A binder at this site on the DUF3024 domain-containing protein from Desulfuromonadia faces a mixed chemical problem. Two helical stretches present both hydrophobic and polar side chains, while the neighbouring loops put acids right beside a phenylalanine and an arginine. Covering such a surface means burying the greasy parts without stranding the charges.

Target sequence: MRRMSTVMELPELLKKRAEKLLFTFCQQAADDEFRPRHIRYRIEGLHINLYEVRRSAQNPEQHKQLPMAKLRYSPELNQWTLHHQNGEHWQLYLNITPTLELSKLFSAIQQDPLGFFWQE

Starting binder, a 119-residue nanobody: QVQLQESGGGLVQSGGSLRLSCAASRNILDFYRMGWYRQAPGNQRELVASITNRGITDYVDSVKGRFTISRDIAENTVYLQMNSLNPEDTAVYYCKGVEYVLGGRYNYWGKGTQVTVSS

Structure prediction before any mutation:
Amino acid sequence: MRRMSTVMELPELLKKRAEKLLFTFCQQAADDEFRPRHIRYRIEGLHINLYEVRRSAQNPEQHKQLPMAKLRYSPELNQWTLHHQNGEHWQLYLNITPTLELSKLFSAIQQDPLGFFWQE
Amino acid sequence: QVQLQESGGGLVQSGGSLRLSCAASRNILDFYRMGWYRQAPGNQRELVASITNRGITDYVDSVKGRFTISRDIAENTVYLQMNSLNPEDTAVYYCKGVEYVLGGRYNYWGKGTQVTVSS
Repeated sequence: MRRMSTVMELPELLKKRAEKLLFTFCQQAADDEFRPRHIRYRIEGLHINLYEVRRSAQNPEQHKQLPMAKLRYSPELNQWTLHHQNGEHWQLYLNITPTLELSKLFSAIQQDPLGFFWQE
Repeated sequence: QVQLQESGGGLVQSGGSLRLSCAASRNILDFYRMGWYRQAPGNQRELVASITNRGITDYVDSVKGRFTISRDIAENTVYLQMNSLNPEDTAVYYCKGVEYVLGGRYNYWGKGTQVTVSS
């Protein structure tokens, strides 16, 4: 019999809250009046990875995934951090304080005043 | 409390120009996007032009090349320069701001300013 893994995963209530917010975020990106975008996510352990799905310019029947943002949960600090891609690395986004309020981090991604999350 | 106040509307002959202003009660960079919409009698309100907090502009095809959206961040004001006006541009023009905060999308509208283009 397999036991439940002791690998760090999001608590179920936090995961369900995150998924509700992720659904709204993805829907709002798709509904943009000028620049609709297809955003998807993966929840892996304590991380939420956001990426944009675009059609390949070289083969329009194929899609490519463009990394967008990473949200990391710290059980020790009971807070989320937001990260943007910087080259091949994820870098802490310093324009917002870590917070338990995941909705604030999604709003920061949507506002994107520094242009770190949305690729042109 | 957010307030948007349009000005610059009026009567102009076909081929003429007008500049609309939208003064915001706070820093316009707080909005992800600001834009101009218009509504002619009996029609739905339609998007005309927008500008994002990063300065990216978009226009509906019917006004491209004739209208220019711009802003003065220090004055918290967004502009719509309208050139080569024709009677089909006659409408009430509304300023709109869009903000993403606390997981919500919030829309703010001005009261509108009338633009009338005579033959």

Numbering is sequential along each chain, not Kabat or IMGT. All structures and outcomes here are computed, and none has been checked by experiment. Swaps are always in the binder, and each variant is compared with the parent, the best design so far.

## Variant 1: I56A

Ile56 in CDR2 only grazes target Arg35 and Glu120. With alanine there, the modelled interface deteriorates. No reliable pose emerges, and such light contacts hardly explain why; the larger side chain may help support the loop.

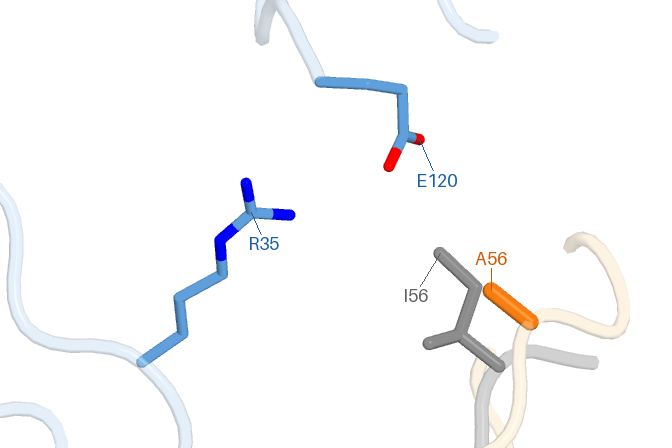
I56A near target Arg35 and Glu120, with the old side chain gray, the new one orange and target residues blue. Each close-up shows one of several predicted models, with close polar atoms joined by dashes; a bond that most other predictions lack is treated as absent in the text.

## Variant 2: V98Q

Val98 in CDR3 has no consistent contact with the target. The modelled interface improves with glutamine, and this variant becomes the parent. Gln98 makes no lasting contact either, but binder Arg54 gains a salt bridge to target Glu120, so the benefit is probably indirect.

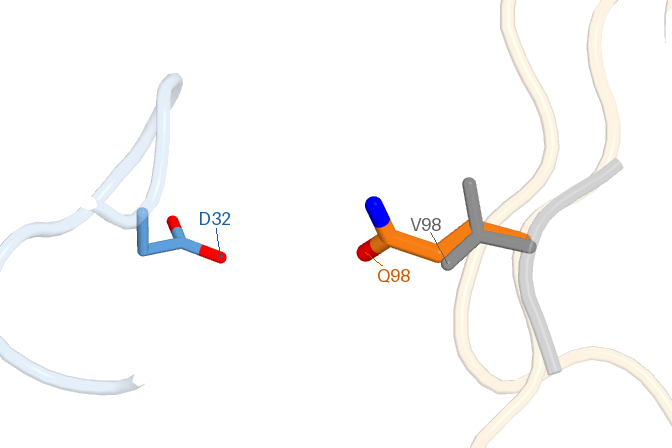
V98Q with target Asp32.

## Variant 3: V101P

Val101 in CDR3 just brushes target Ser107. Proline makes the modelled interface deteriorate sharply, leaving no dependable pose. Its ring restricts the backbone and removes an amide hydrogen, which may distort the loop.

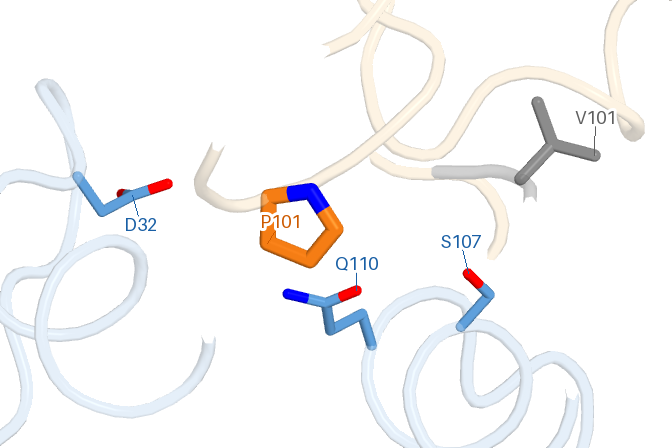
V101P laid onto the parent's pose, with target Asp32, Ser107 and Gln110.

## Variant 4: I56S

Serine replaces Ile56, which still lies at the edge of target Arg35 and Glu120. The modelled interface deteriorates badly, and the binder cannot be placed with confidence. Together with alanine, this suggests that small side chains serve this position poorly.

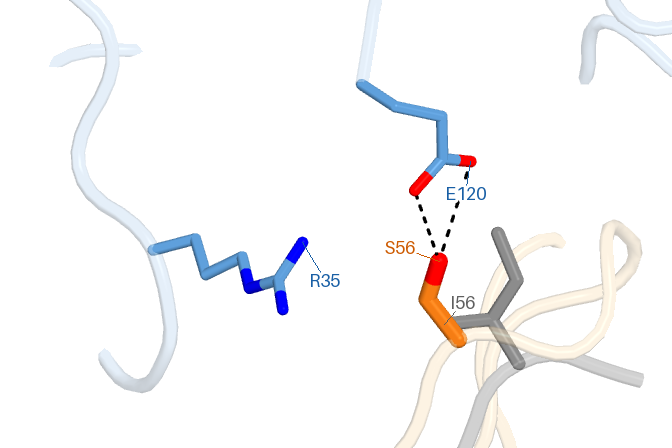
I56S with target Arg35 and Glu120.

## Variant 5: G103L

Gly103 in CDR3 offers only a backbone hydrogen bond to target Ser107. With leucine, the modelled interface improves, giving a new parent.

Leu103 keeps that bond, adds another from its backbone to target Gln28, and nestles against target Leu21, Phe25, Ser103 and Phe106. Covering this largely hydrophobic patch probably outweighs two losses: binder Tyr100 no longer packs against target Gln111, and binder Arg105 gives up a salt bridge to target Asp31.

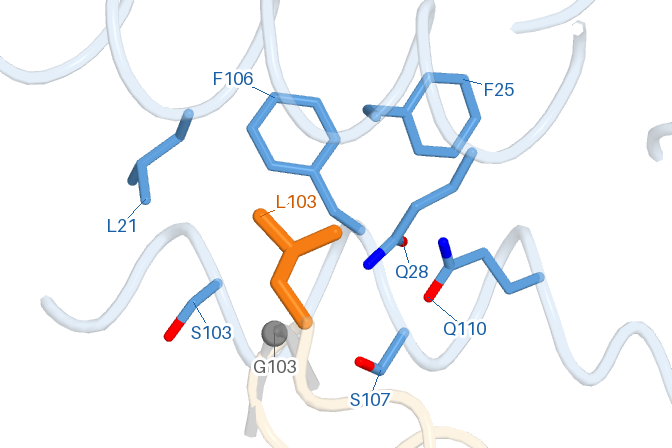
G103L among target Leu21, Phe25, Gln28, Ser103, Phe106 and Ser107.

## Variant 6: D30S and Y32R

In CDR1, Asp30 hydrogen-bonds through its backbone to target Gln111, while Tyr32 rests on Gln111 and hydrogen-bonds to target Asp32. The modelled interface improves, and both swaps carry forward.

Ser30 retains the backbone bond. Arg32 still lies against target Gln111 and now bonds to its backbone instead of to Asp32. A more positive loop may suit the acidic surroundings, but neither swap can be credited separately.

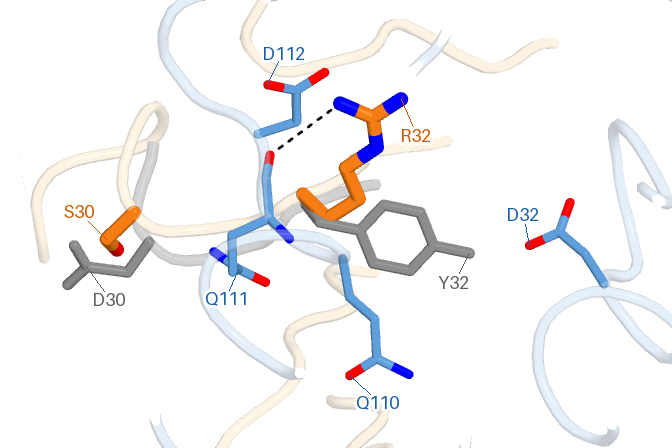
Y32R and D30S with target Asp32, Gln110, Gln111 and Asp112.

## Variant 7: E99H

Glu99 in CDR3 makes only glancing contact with target Gln111. Histidine causes the modelled interface to deteriorate markedly. His99 is just as peripheral, and binder Arg32 even gains a bond to the backbone of target Gln110, so the contacts leave the result unexplained.

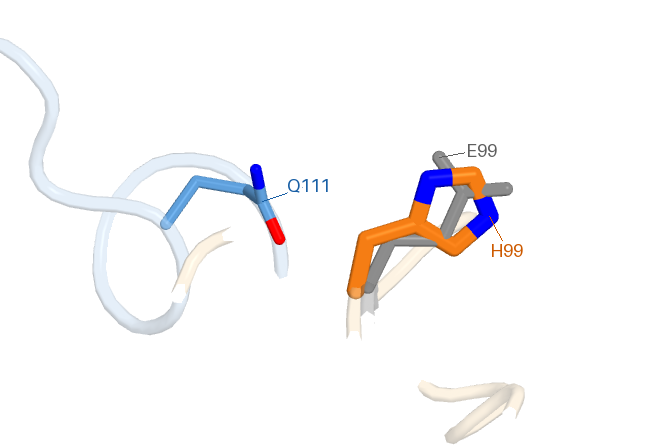
E99H beside target Gln111.

## Variant 8: R105N

Arg105 in CDR3 skims target Gln28, Asp31 and Asp32. When it becomes asparagine, the modelled interface deteriorates steeply and no trustworthy pose remains. A long cation near two acids may contribute attraction even without a stable salt bridge.

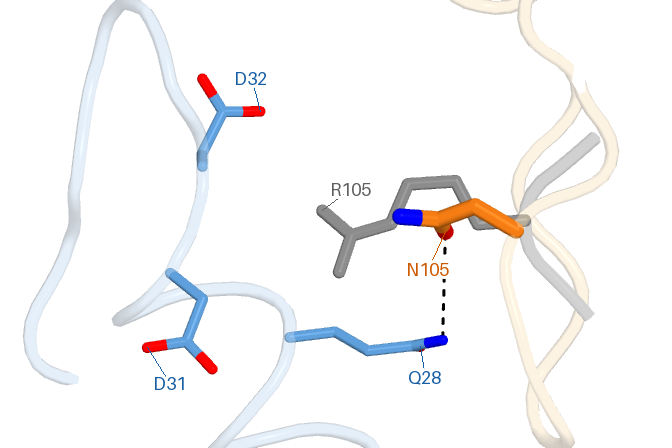
R105N near target Gln28, Asp31 and Asp32.

## Variant 9: L103V

Leu103 sits against target Leu21, Thr24, Phe25, Ser103 and Phe106, with backbone bonds to Gln28 and Ser107. The modelled interface deteriorates severely with valine, and the pose becomes uncertain. Shorter reach is unlikely to be the whole reason, since glycine was tolerated; branching next to the backbone may also strain the loop.

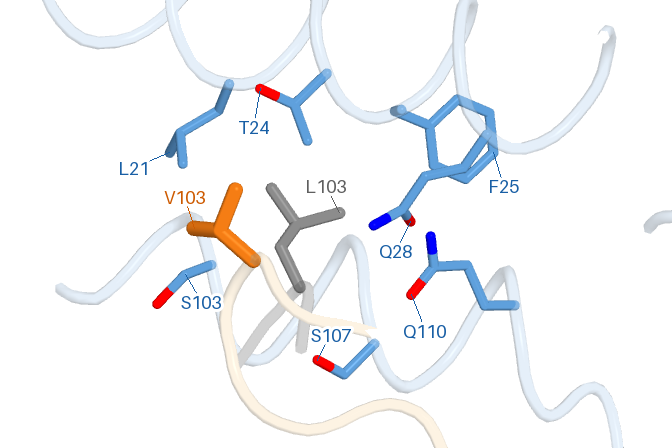
L103V with target Leu21, Thr24, Phe25, Gln28, Ser103 and Ser107.

## Variant 10: D58E

Asp58 in CDR2 forms a salt bridge with target Arg35. Lengthen it to glutamate and the modelled interface deteriorates. Glu58 leans on target Phe34 and the bridge is gone, suggesting that one extra methylene puts the charge in the wrong place.

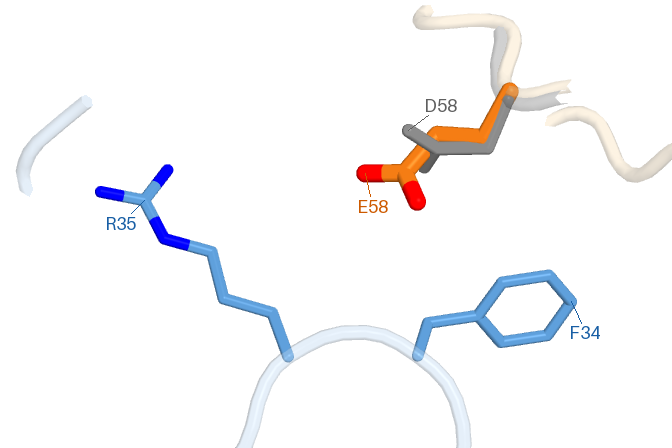
D58E with target Phe34 and Arg35.

## Variant 11: S30E and N53D

Ser30 bonds through its backbone to target Gln111, and Asn53 in CDR2 bonds to that residue's backbone. The modelled interface deteriorates heavily, with no convincing pose. Aspartate cannot donate a side-chain hydrogen bond as asparagine does, and both swaps add negative charge near target Asp112. Either or both could be responsible.

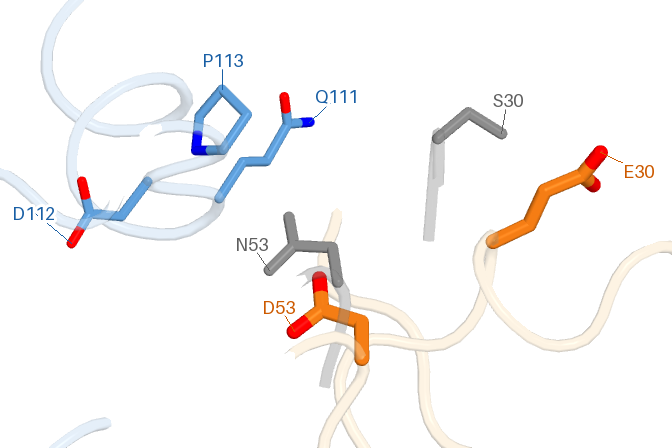
N53D and S30E with target Gln111, Asp112 and Pro113.

## Variant 12: R33N and V101S

Arg33 in CDR1 pairs with target Asp32 and lies against Phe34, while Val101 scarcely reaches target Ser107. Here the modelled interface deteriorates greatly, and the binder finds no settled position. Losing the salt bridge is a plausible cause, though the serine may contribute too.

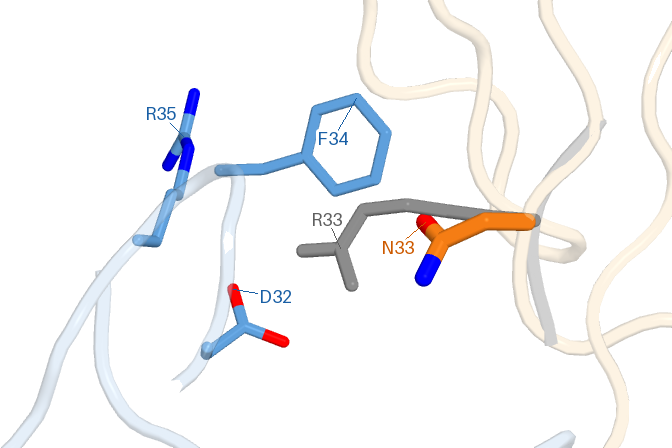
R33N laid onto the parent's pose, with target Asp32, Phe34 and Arg35.

## Variant 13: R54K

Arg54 in CDR2 lies across target Leu114 and Gly115. Lysine keeps the charge, yet the modelled interface deteriorates sharply. Lys54 reaches only Gly115, and binder Arg32 shifts its bond from the backbone of target Gln111 to that of Gln110. Arginine's broad, flat tip probably covers this loop better.

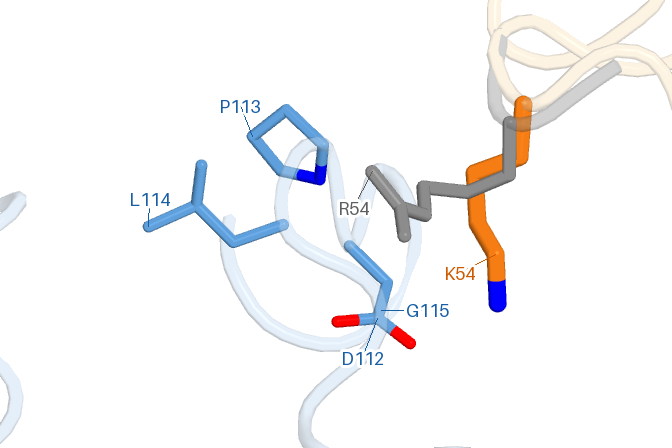
R54K with target Asp112, Pro113, Leu114 and Gly115.

## Variant 14: E99V

Valine takes the place of Glu99, on the fringe of target Gln111. The modelled interface deteriorates drastically, and no reliable pose is found. Since histidine also fares poorly, the glutamate may help organize the binder itself, though its target contacts offer no evidence.

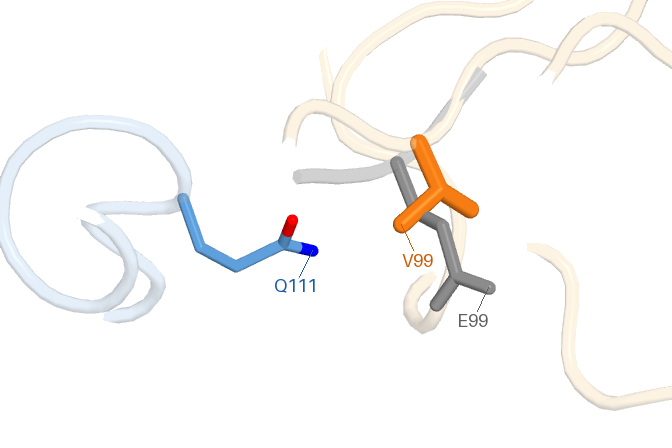
E99V beside target Gln111.

## Variant 15: I56L and Y100V

In this parent, Ile56 rests on target Glu120. Tyr100 in CDR3 packs against target Gln110 and bonds through its backbone to Gln111. The modelled interface deteriorates badly, leaving the placement unclear. Valine cannot supply an aromatic ring's surface, but the altered branching at 56 may matter as well.

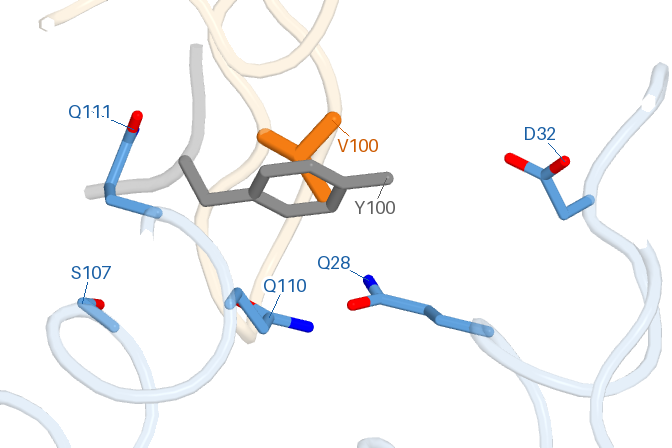
Y100V with target Gln28, Asp32, Ser107, Gln110 and Gln111.

## Variant 16: S30G

Ser30 touches the target through its backbone bond to Gln111. With glycine, the modelled interface deteriorates. The bond survives and binder Asp58 gains contact with target Phe34, so the cost may instead come from a more flexible CDR1.

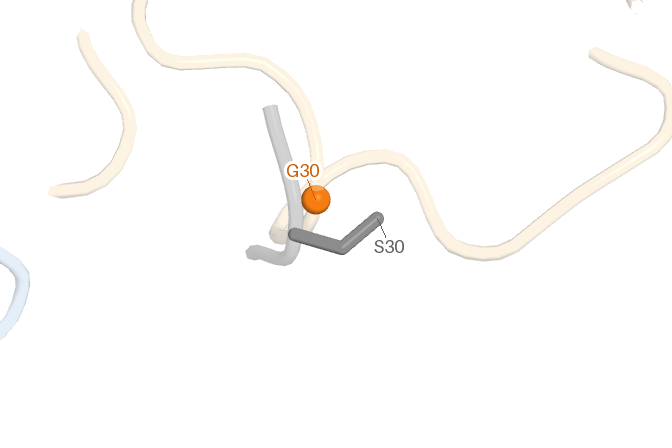
S30G, with no target residue close enough to be drawn.

## Variant 17: L103Q

Glutamine replaces Leu103 at the patch around target Leu21, Phe25 and Phe106. The modelled interface deteriorates severely, and the pose is no longer dependable. Glutamine has the reach, but burying its amide among hydrocarbons is probably costly.

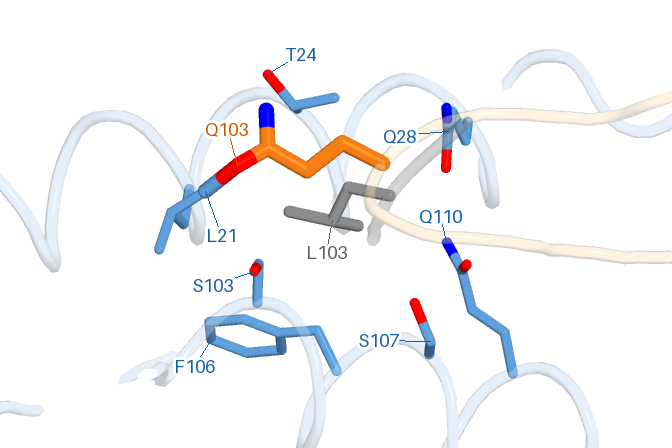
L103Q with target Leu21, Thr24, Gln28, Ser103, Phe106 and Ser107.

## Variant 18: I56R and L102F

Ile56 contacts target Glu120. Leu102 in CDR3 lies against target Glu101, Ser103 and Lys104, with a backbone bond to Ser107. With both swapped, the modelled interface deteriorates.

Arg56 pairs with target Glu120 but brings like charge close to target Arg35, which loses its bridge to binder Asp58. Phe102 keeps the backbone bond but packs only against Lys104. Either change might offset the gains, which include a restored bridge from binder Arg105 to target Asp31.

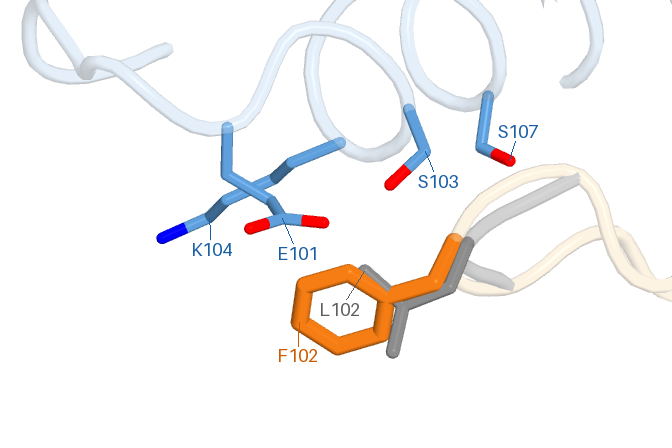
L102F with target Glu101, Ser103, Lys104 and Ser107.

## Variant 19: L102D

Aspartate replaces Leu102 alongside target Glu101, Ser103 and Lys104. The modelled interface improves, and the swap is kept. Asp102 preserves the backbone bond to target Ser107 and forms a salt bridge with Lys104. This polar spot seems to reward a complementary charge more than hydrophobic cover.

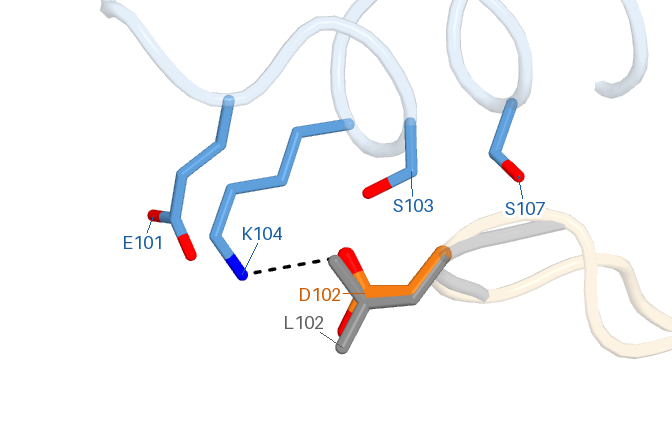
L102D with target Glu101, Ser103, Lys104 and Ser107.

## What this target wants

Variant 19 is the best design overall, carrying D30S, Y32R, V98Q, L102D and G103L. Its modelled interface is confidently placed and greatly improved over the start.

Final sequence: QVQLQESGGGLVQSGGSLRLSCAASRNILSFRRMGWYRQAPGNQRELVASITNRGITDYVDSVKGRFTISRDIAENTVYLQMNSLNPEDTAVYYCKGQEYVDLGRYNYWGKGTQVTVSS

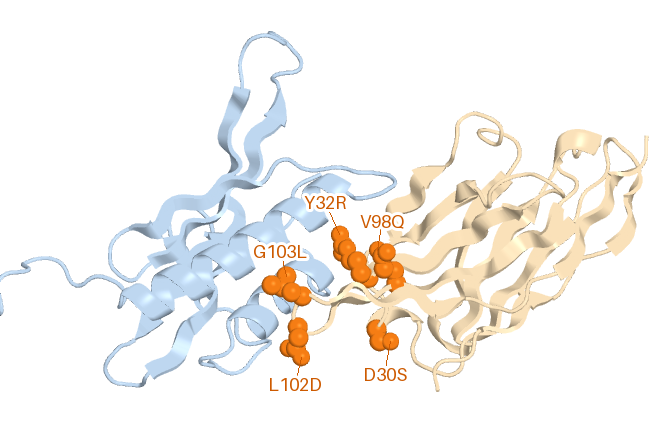
The final complex, with the target pale blue, the binder pale orange and side chains that differ from the start as orange spheres.

In CDR3, the predictions favor leucine at 103 for the hydrophobic patch formed by target Leu21, Phe25 and Phe106, and aspartate at 102 facing target Lys104. Target Gln111 is a hydrogen-bonding hub, served by binder Ser30, Arg32, Asn53 and Tyr100.

At the target's charged loop, the favored design pairs binder Arg33 with Asp32, Lys96 with Glu33, and Asp58 with Arg35. The framework helps too, though no variant tests it: binder Tyr37 bonds to target Glu33, and Leu47 and Val60 cover Phe34. The predictions also prefer arginine at binder position 54, over target Leu114 and Gly115, and glutamine at 98, despite its lack of direct contact.

They disfavor valine or glutamine at 103, small residues at 56, proline at 101 and glycine at 30. Even the conservative D58E and R54K are costly, so shape appears to matter as well as charge. Finally, lightly engaged binder residues such as Glu99 and Arg105 are best left in place, since every replacement tried makes the modelled interface deteriorate.